Editing a nanobody against nicotinamide riboside kinase

Our target is nicotinamide riboside kinase from Lewinellaceae.

Target sequence: MMKLAPKSEASKESEAFSILITGPESSGKTTLARDLAFALDGLYVEEAARAYLLERNGDYSAADLPAIWQKQKEAEDAARATSASFVICDTGPEVIRIWAEVKYGSCPEEVLHAAKTRHYDLILLCYPDLPWEEDPLREAPEAEDRLILFEHYLAVLPKERTVIIEGENRLRQALVCTADFSRRNRTFAD

Starting nanobody: QVQLVESGGGLVQAGGSLRLSCAASGRTSSINIMAWFRQAPGKEREFVAAVFRGGSAFYADSVKGRFTISRDNAKNTVFLQMNSLKPEDTAVYYCAALVFPPGSPFGPGKSYWGQGTQVTVSS

Predicted complex (target, then binder):
Amino acid sequence: MMKLAPKSEASKESEAFSILITGPESSGKTTLARDLAFALDGLYVEEAARAYLLERNGDYSAADLPAIWQKQKEAEDAARATSASFVICDTGPEVIRIWAEVKYGSCPEEVLHAAKTRHYDLILLCYPDLPWEEDPLREAPEAEDRLILFEHYLAVLPKERTVIIEGENRLRQALVCTADFSRRNRTFAD
Amino acid sequence: QVQLVESGGGLVQAGGSLRLSCAASGRTSSINIMAWFRQAPGKEREFVAAVFRGGSAFYADSVKGRFTISRDNAKNTVFLQMNSLKPEDTAVYYCAALVFPPGSPFGPGKSYWGQGTQVTVSS
């Protein structure tokens, strides 16, 4: 029987530069994530929640949140296991945590743990200053409706790795940030 | 349909304290988050503090340690205790409430805003 090798805590095969793109609904996350992945020749990891919710016509409960995270985690882990230099994640556990806290007042422990411990080398937080785009799962909000959620993201994300993306030329901003943060990582890495 | 009325603003000397109140009326059982924002003349509106229905709170860095937000769900009221006030805290303070429709999985929700209350901190 072939013995499965344990994964090393210091595995060099997991050194893809990971970028989390996050923010309130209709803040331009998905467009930026796809554009950034294309520009970097990196892997785009799709937000699992969108497909999950479309299959259920938007019908879900708090009990679904760990399952959504598990689907996201599996896709993200698969991308990180490749030889790609960049992995661009269209949201992660933080968005699911914020859902839980806002809607239900608490967060399932599995999701909360992931939100507190999952590492990303760079986090791009999209400011909700873009016009609302039509979404069959969402109502059309005023821009101000997204400000409270934006502040929630800002409060829970690690400041040292989080950069706010706003206004025009968002791809250029993201590329500049990526270049800067990836140089810092090379300086400290072998 | 949520209406918010702020009170407790006024003039105070630097280093002093002030307590703002915001009373919510209407369909208050659906309010997920209550928050305070502020706007100084010539500046953009900025976040101050928010509290969830369950009582946990989060704060802007500029006020952390000096301001405390709390919520009395029985009275549908949120409070902002402001201590160690500085001249840069001078602003109109706005109460806000964020409501999500029942059964909506994701979405920005709907925010409701009060008319604001003036806080002036003299040096």

The structures and the changes in binding I describe are all computed by a model; none of them has been measured.

Variant P108R is annotated as affinity-enhancing by the prediction. Counting straight along the nanobody chain, position 108 sits in CDR3, the third binding loop. Pro108 rests against Trp132 and Pro141 of the target. Arg108 instead forms a salt bridge with the target's Glu142, on a helix. Some contacts from binder residues Pro105 and Phe106 disappear, while Ala35 gains one with target Ile148. The likely benefit is charge: a positive side chain meets a negative one. P108R joins the parent sequence.

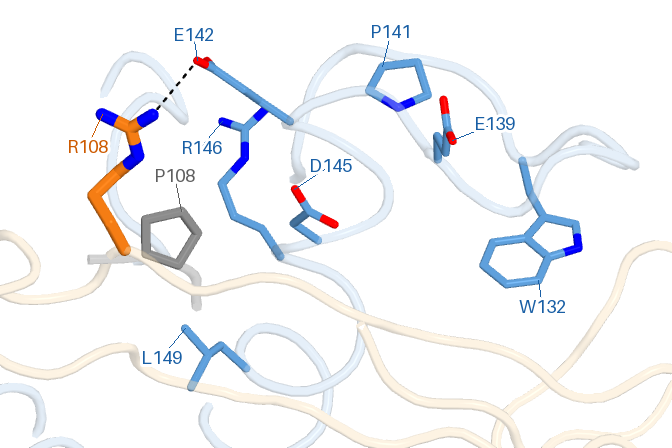
P108R in close-up, with the old side chain in gray, the new one in orange and target residues, including Trp132, Glu142 and Asp145, in blue. These views use one predicted model apiece and draw its polar contacts as dashes; the description keeps to bonds found in a majority of the models.

The binder is now changed by A97P, also in CDR3. What follows for predicted binding is a large impairment. Neither Ala97 nor Pro97 has more than a slight contact with the target, but the whole modelled pose moves. Binder Ile33 lets go of target Ile148, and the backbone of binder Ser111 loses its hydrogen bond to target Asp145. Phe47 and Leu98 pick up new contacts, yet binder Lys64 now lies close to target Lys159. Repulsion between those two positive charges may be part of the cost. The parent sequence keeps Ala97.

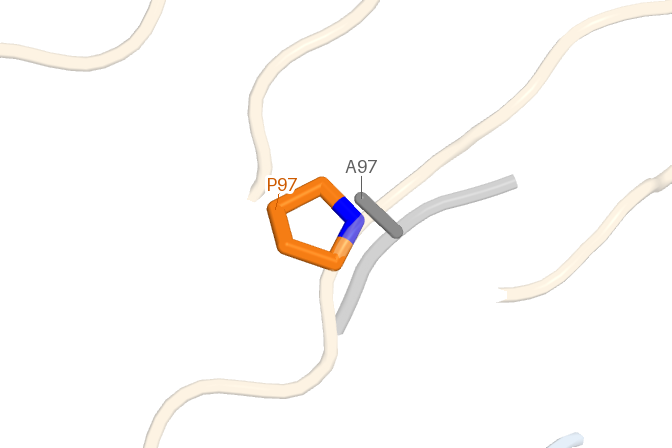
A97P in close-up, where no target residue is close enough to be drawn.

The predicted binding call for F52N/G109P against the target is a gain. Position 52 is in CDR2, and Phe52 lies against Glu101, Val102 and His152 of the target. Asn52 makes only light contact with Glu101 and His152. In CDR3, Gly109 has a faint contact with target Asp145, and Pro109 a fuller one. The pose shifts, bringing binder Phe47 and Phe58 against target Ile148, though the Ser111 backbone bond to Asp145 is lost. A small polar side chain may simply suit the polar surroundings of position 52 better than a large greasy one. The two substitutions came together, so neither can claim the gain. Both enter the parent sequence.

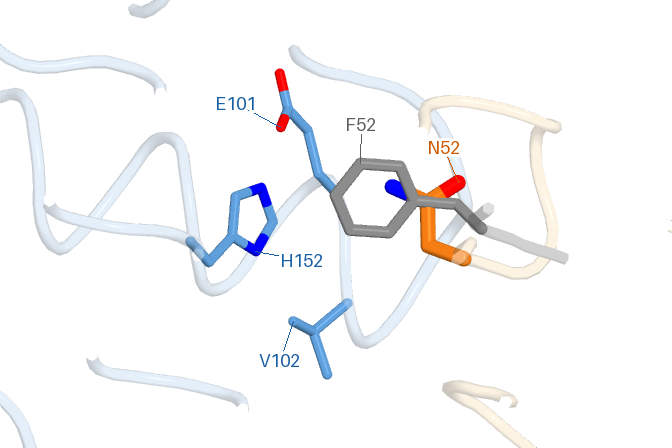
F52N in close-up, with target residues Glu101, Val102 and His152.

If this binder is edited by P105L, it is predicted to bind the target just as strongly, or nearly so. Pro105, in CDR3, sits among Leu53, Tyr60 and Trp99 of the target, and Leu105 touches the same three. One nonpolar side chain replaces another, which probably explains why so little changes. The parent sequence stays as it was, with Pro105.

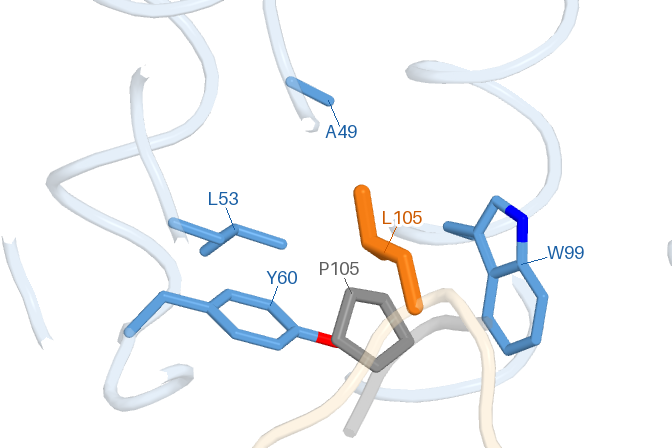
P105L in close-up, with target residues Ala49, Leu53, Tyr60 and Trp99.

Variant F58L/G103A is annotated as strongly affinity-lowering by the model. In the parent sequence, Phe58 of CDR2 nestles against Ile148, Glu151, His152 and Ala155, all on a target helix. Gly103, in CDR3, has light contacts with Tyr60 and Lys103 of the target. For the variant, the model finds no binding arrangement it trusts, so there are no new contacts to interpret. Leucine is smaller than phenylalanine and lacks its aromatic ring, which may matter here, but G103A changed at the same time and the blame can't be divided. Neither substitution is kept.

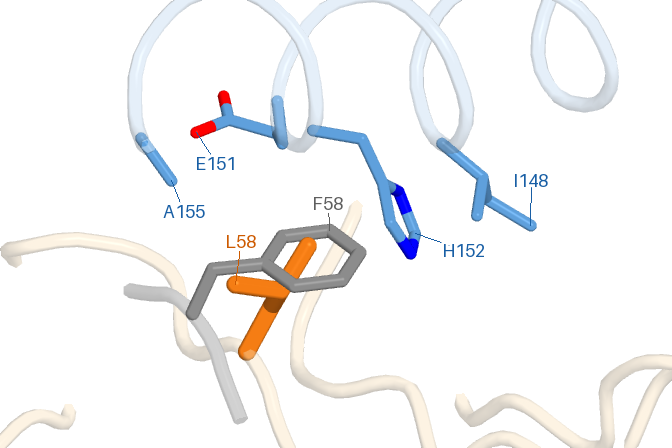
F58L in close-up, with target residues Ile148, Glu151, His152 and Ala155.

The binder is changed by P105I, returning to that CDR3 position. What follows for predicted binding is essentially no net effect. Ile105 keeps its contact with target Tyr60 and Trp99, adds one with Lys103, and its backbone hydrogen-bonds to Tyr60. Against that, it gives up Leu53, and binder Phe58 loses its touch on Ile148. As with leucine, the side chain remains nonpolar, and that seems to be enough for this spot. Pro105 remains in the parent sequence.

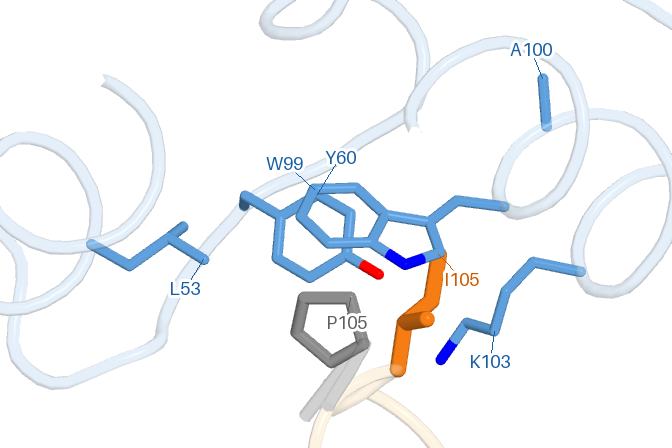
P105I in close-up, with target residues including Leu53, Tyr60, Trp99 and Lys103.

The predicted binding call for F58D against the target is a loss, and a large one. This time position 58 changes alone. Asp58 forms a hydrogen bond with target His152 and stays against it, but the contacts that Phe58 makes with Ile148, Glu151 and Ala155 are gone. A small, charged side chain probably can't replace the broad nonpolar surface of phenylalanine, even with a new hydrogen bond. The parent sequence holds on to Phe58.

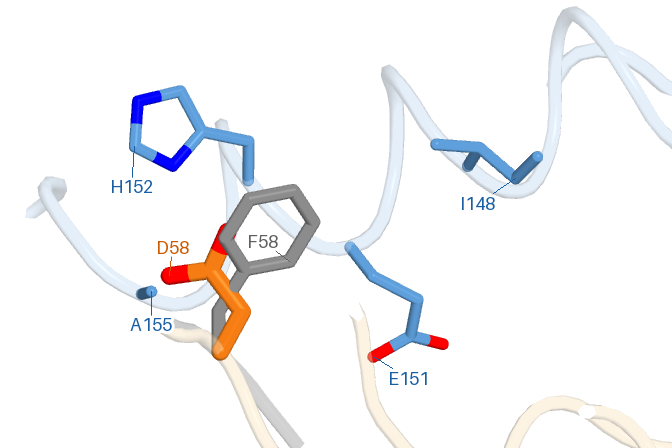
F58D in close-up, with target residues Ile148, Glu151, His152 and Ala155.

If this binder is edited by F100Y/S104I, both in CDR3, it is predicted to bind the target about as strongly as before. Tyr100 lies against target Val102 and Leu149, exactly as Phe100 does. Ser104 only grazes Tyr60, Trp99 and Lys103, whereas Ile104 settles against Leu53 and Tyr60. Tyrosine keeps the aromatic ring of phenylalanine, which probably helps it stand in. The extra contacts of Ile104 bring no visible benefit, though the paired test could hide small opposing effects. The parent sequence is unchanged.

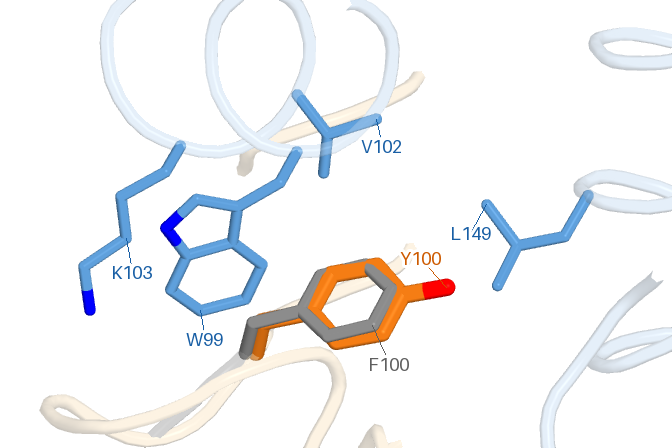
F100Y in close-up, with target residues Trp99, Val102, Lys103 and Leu149.

Variant L98D is annotated as affinity-enhancing, again by prediction. Leu98, in CDR3, touches target Asp145 and Ile148; Asp98 keeps only the contact with Ile148. Elsewhere, Asn52 now meets target Gly105, Phe106 reaches Val95, and the backbone of Pro105 hydrogen-bonds to Lys103. Binder Phe37, Phe47 and Phe58 each lose one contact. Nothing at position 98 itself explains why an acid should be preferred beside an isoleucine, so I leave the reason open. L98D is carried forward in the parent sequence.

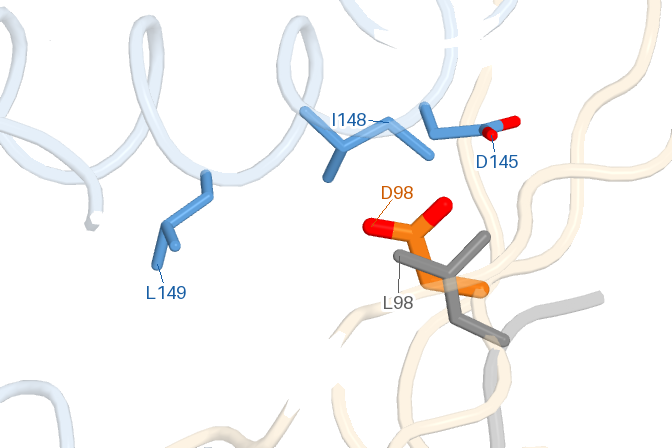
L98D in close-up, with target residues Asp145, Ile148 and Leu149.

The binder is changed by F58L/P109G. What follows for predicted binding is a severe impairment. In the parent sequence, Phe58 lies against Glu151, His152 and Ala155, and Pro109 against Trp132 in a target loop. Once more the model offers no pose it trusts, so the variant's own contacts can't be read. Losing the bulk of phenylalanine is a plausible contributor, but this pair doesn't separate it from the loss of Pro109. Both original residues stay.

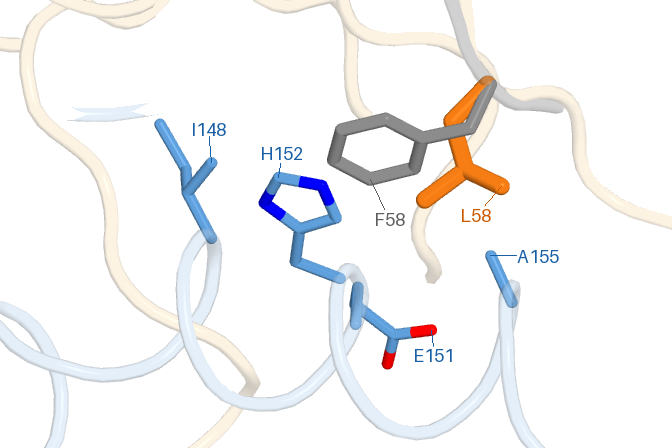
F58L in close-up, with the variant laid onto the earlier design's pose and target residues Ile148, Glu151, His152 and Ala155.

The predicted binding call for S111R against the target is a loss, and a heavy one. Ser111 lies near the end of CDR3. Its side chain hydrogen-bonds to the backbone of target Glu144 and Asp145, and its own backbone bonds to Asp145 as well. Arg111 has none of these and leans on Ile148 instead, while the pose shifts and Asn52 loses its bond to the backbone of Glu101. Arginine is much larger than serine, and probably too bulky for this place. Ser111 is retained.

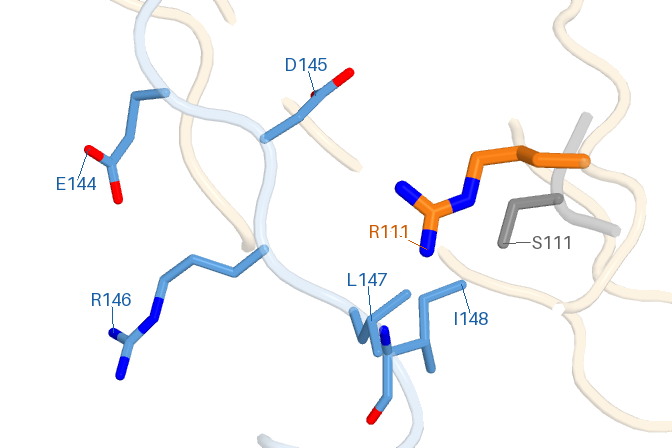
S111R in close-up, with target residues Glu144, Asp145, Arg146, Leu147 and Ile148.

If this binder is edited by S104D, it is predicted to bind the target far less strongly. Ser104 has only faint contacts with Tyr60 and Lys103, and Asp104 has no lasting contact at all. The visible damage is next door, where the backbones of Pro101 and Pro105 both lose their hydrogen bonds to target Lys103. An acid near a lysine might be expected to help, so charge alone doesn't explain this result. The parent sequence keeps Ser104.

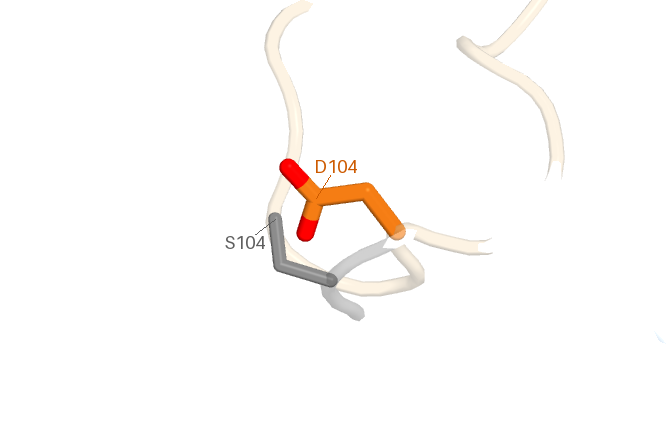
S104D in close-up, where no target residue is close enough to be drawn.

Variant G107W is annotated as affinity-lowering in the prediction. Gly107, in CDR3, has just a slight contact with target Trp132. Trp107 gains a hydrogen bond to Glu25 and lies against both Glu25 and Trp99. Meanwhile Asn52 loses Gly105, Pro105 loses Leu53, and the Pro101 backbone loses its bond to Lys103. Tryptophan is far larger than glycine, and making room for it may cost more than its new contacts return. Gly107 stays in the parent sequence.

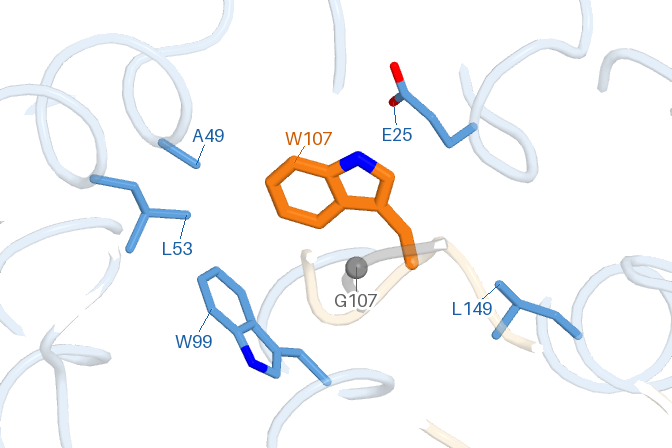
G107W in close-up, with the old binder laid onto the new pose and target residues including Glu25, Trp99 and Leu149.

The binder is changed by V99I, a small step in CDR3 from one nonpolar side chain to a slightly larger one. What follows for predicted binding is a large impairment. Neither Val99 nor Ile99 has a lasting contact with the target. The backbone bonds from Pro101 and Pro105 to Lys103 vanish, as does the contact between Asn52 and Gly105, while Phe106 gains Ala49. Those losses point the right way, but they don't fully explain so large a drop. Val99 is kept.

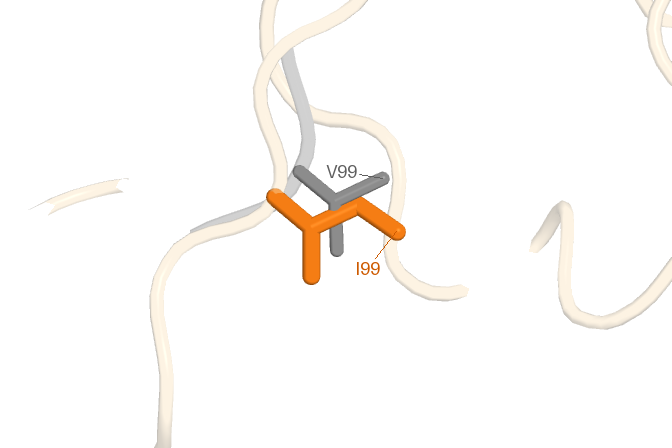
V99I in close-up, where no target residue is close enough to be drawn.

The predicted binding call for P105F/S111R against the target is a loss, again a large one. Phe105 reaches a wide nonpolar patch of the target: Ala49, Leu53, Leu65, Ile96 and Trp99. Arg111 even keeps side-chain hydrogen bonds to the backbone of Glu144 and Asp145, and adds a salt bridge with Asp145. Still, Ala35, Phe37 and Asn52 each lose a contact. The bulk of arginine may again be the problem, but the effect of Phe105 can't be separated from it. The parent sequence is unchanged.

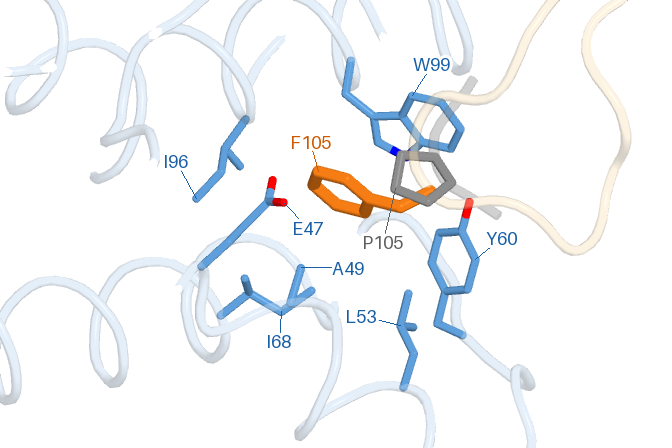
P105F in close-up, with target residues including Ala49, Leu53, Ile96 and Trp99.

If this binder is edited by R53K/S111R, it is predicted to bind the target much less strongly. Arg53, in CDR2, has no lasting contact, while Lys53 touches target Gly105. Arg111 keeps a hydrogen bond to the backbone of Glu144 but loses those to Asp145, and Asn52 gives up both Glu101 and Gly105. R53K preserves the positive charge, so the large side chain at 111 is the likelier culprit, though the pair doesn't prove it. Neither substitution is adopted.

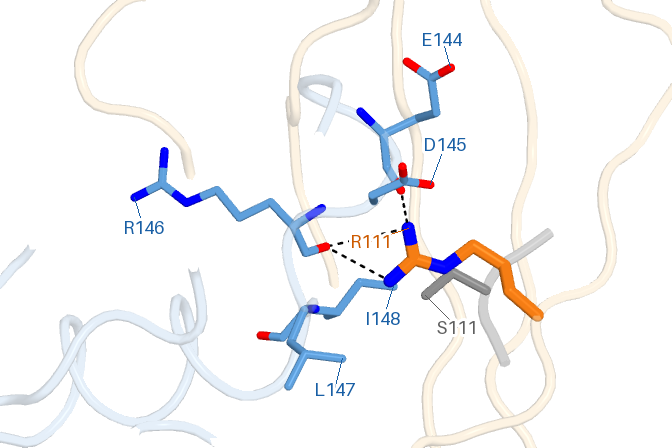
S111R in close-up, with target residues Glu144, Asp145, Arg146, Leu147 and Ile148.

Variant R108P/S111R is annotated as strongly affinity-lowering, by prediction. In the parent sequence, Arg108 lies against Trp132 and holds its salt bridge with Glu142, despite having target Arg138 nearby. Pro108 can't form that salt bridge, having no charge. The model gives no trustworthy pose for the variant, and the two substitutions can't be told apart. Arg108 and Ser111 both remain.

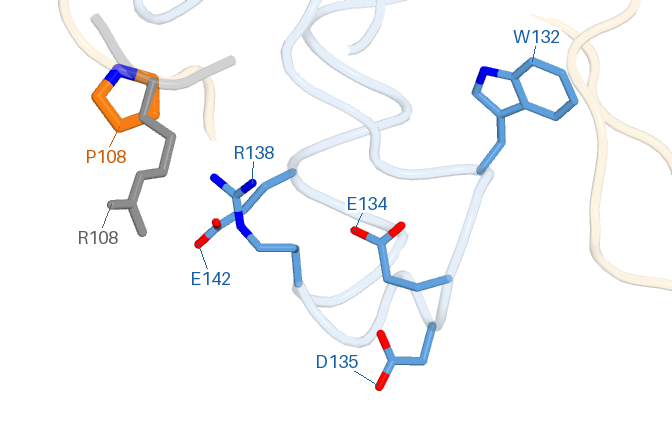
R108P in close-up, with target residues including Trp132, Arg138 and Glu142.

That leaves the parent sequence with F52N, L98D, P108R and G109P as the overall best design, predicted to bind far more strongly than the starting nanobody.

Final nanobody: QVQLVESGGGLVQAGGSLRLSCAASGRTSSINIMAWFRQAPGKEREFVAAVNRGGSAFYADSVKGRFTISRDNAKNTVFLQMNSLKPEDTAVYYCAADVFPPGSPFGRPKSYWGQGTQVTVSS

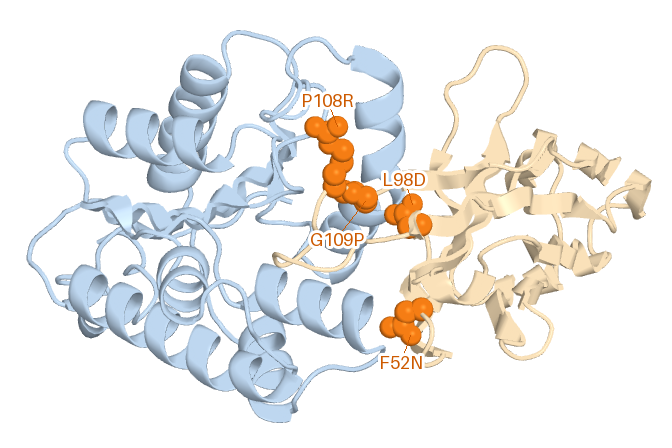
The whole final complex, with the target in pale blue, the binder in pale orange and the side chains that differ from the start as orange spheres.

So what does this target want from a binder? At position 108, the predictions favor a positive side chain that can pair with Glu142. At 58 they favor phenylalanine, lying along the helix that carries Glu151, His152 and Ala155: aspartate alone is predicted to be very costly, and leucine fares badly in both pairs that include it. At 111 they favor a small serine that can hydrogen-bond to Glu144 and Asp145. Arginine there comes with a large predicted loss every time, once by itself.

Position 105 accepts proline, leucine or isoleucine beside Trp99, while phenylalanine was only tried alongside S111R. Position 100 seems to want an aromatic ring, judging from one paired test. Asparagine at 52 and proline at 109 are favored as a pair, and aspartate at 98 is favored for reasons the contacts don't show.

The predictions also advise care with CDR3 residues that hardly touch the target. Proline at 97, isoleucine at 99, aspartate at 104 and tryptophan at 107 are all predicted to weaken binding, and each comes with contacts lost elsewhere in the interface. A residue can matter without touching the target itself.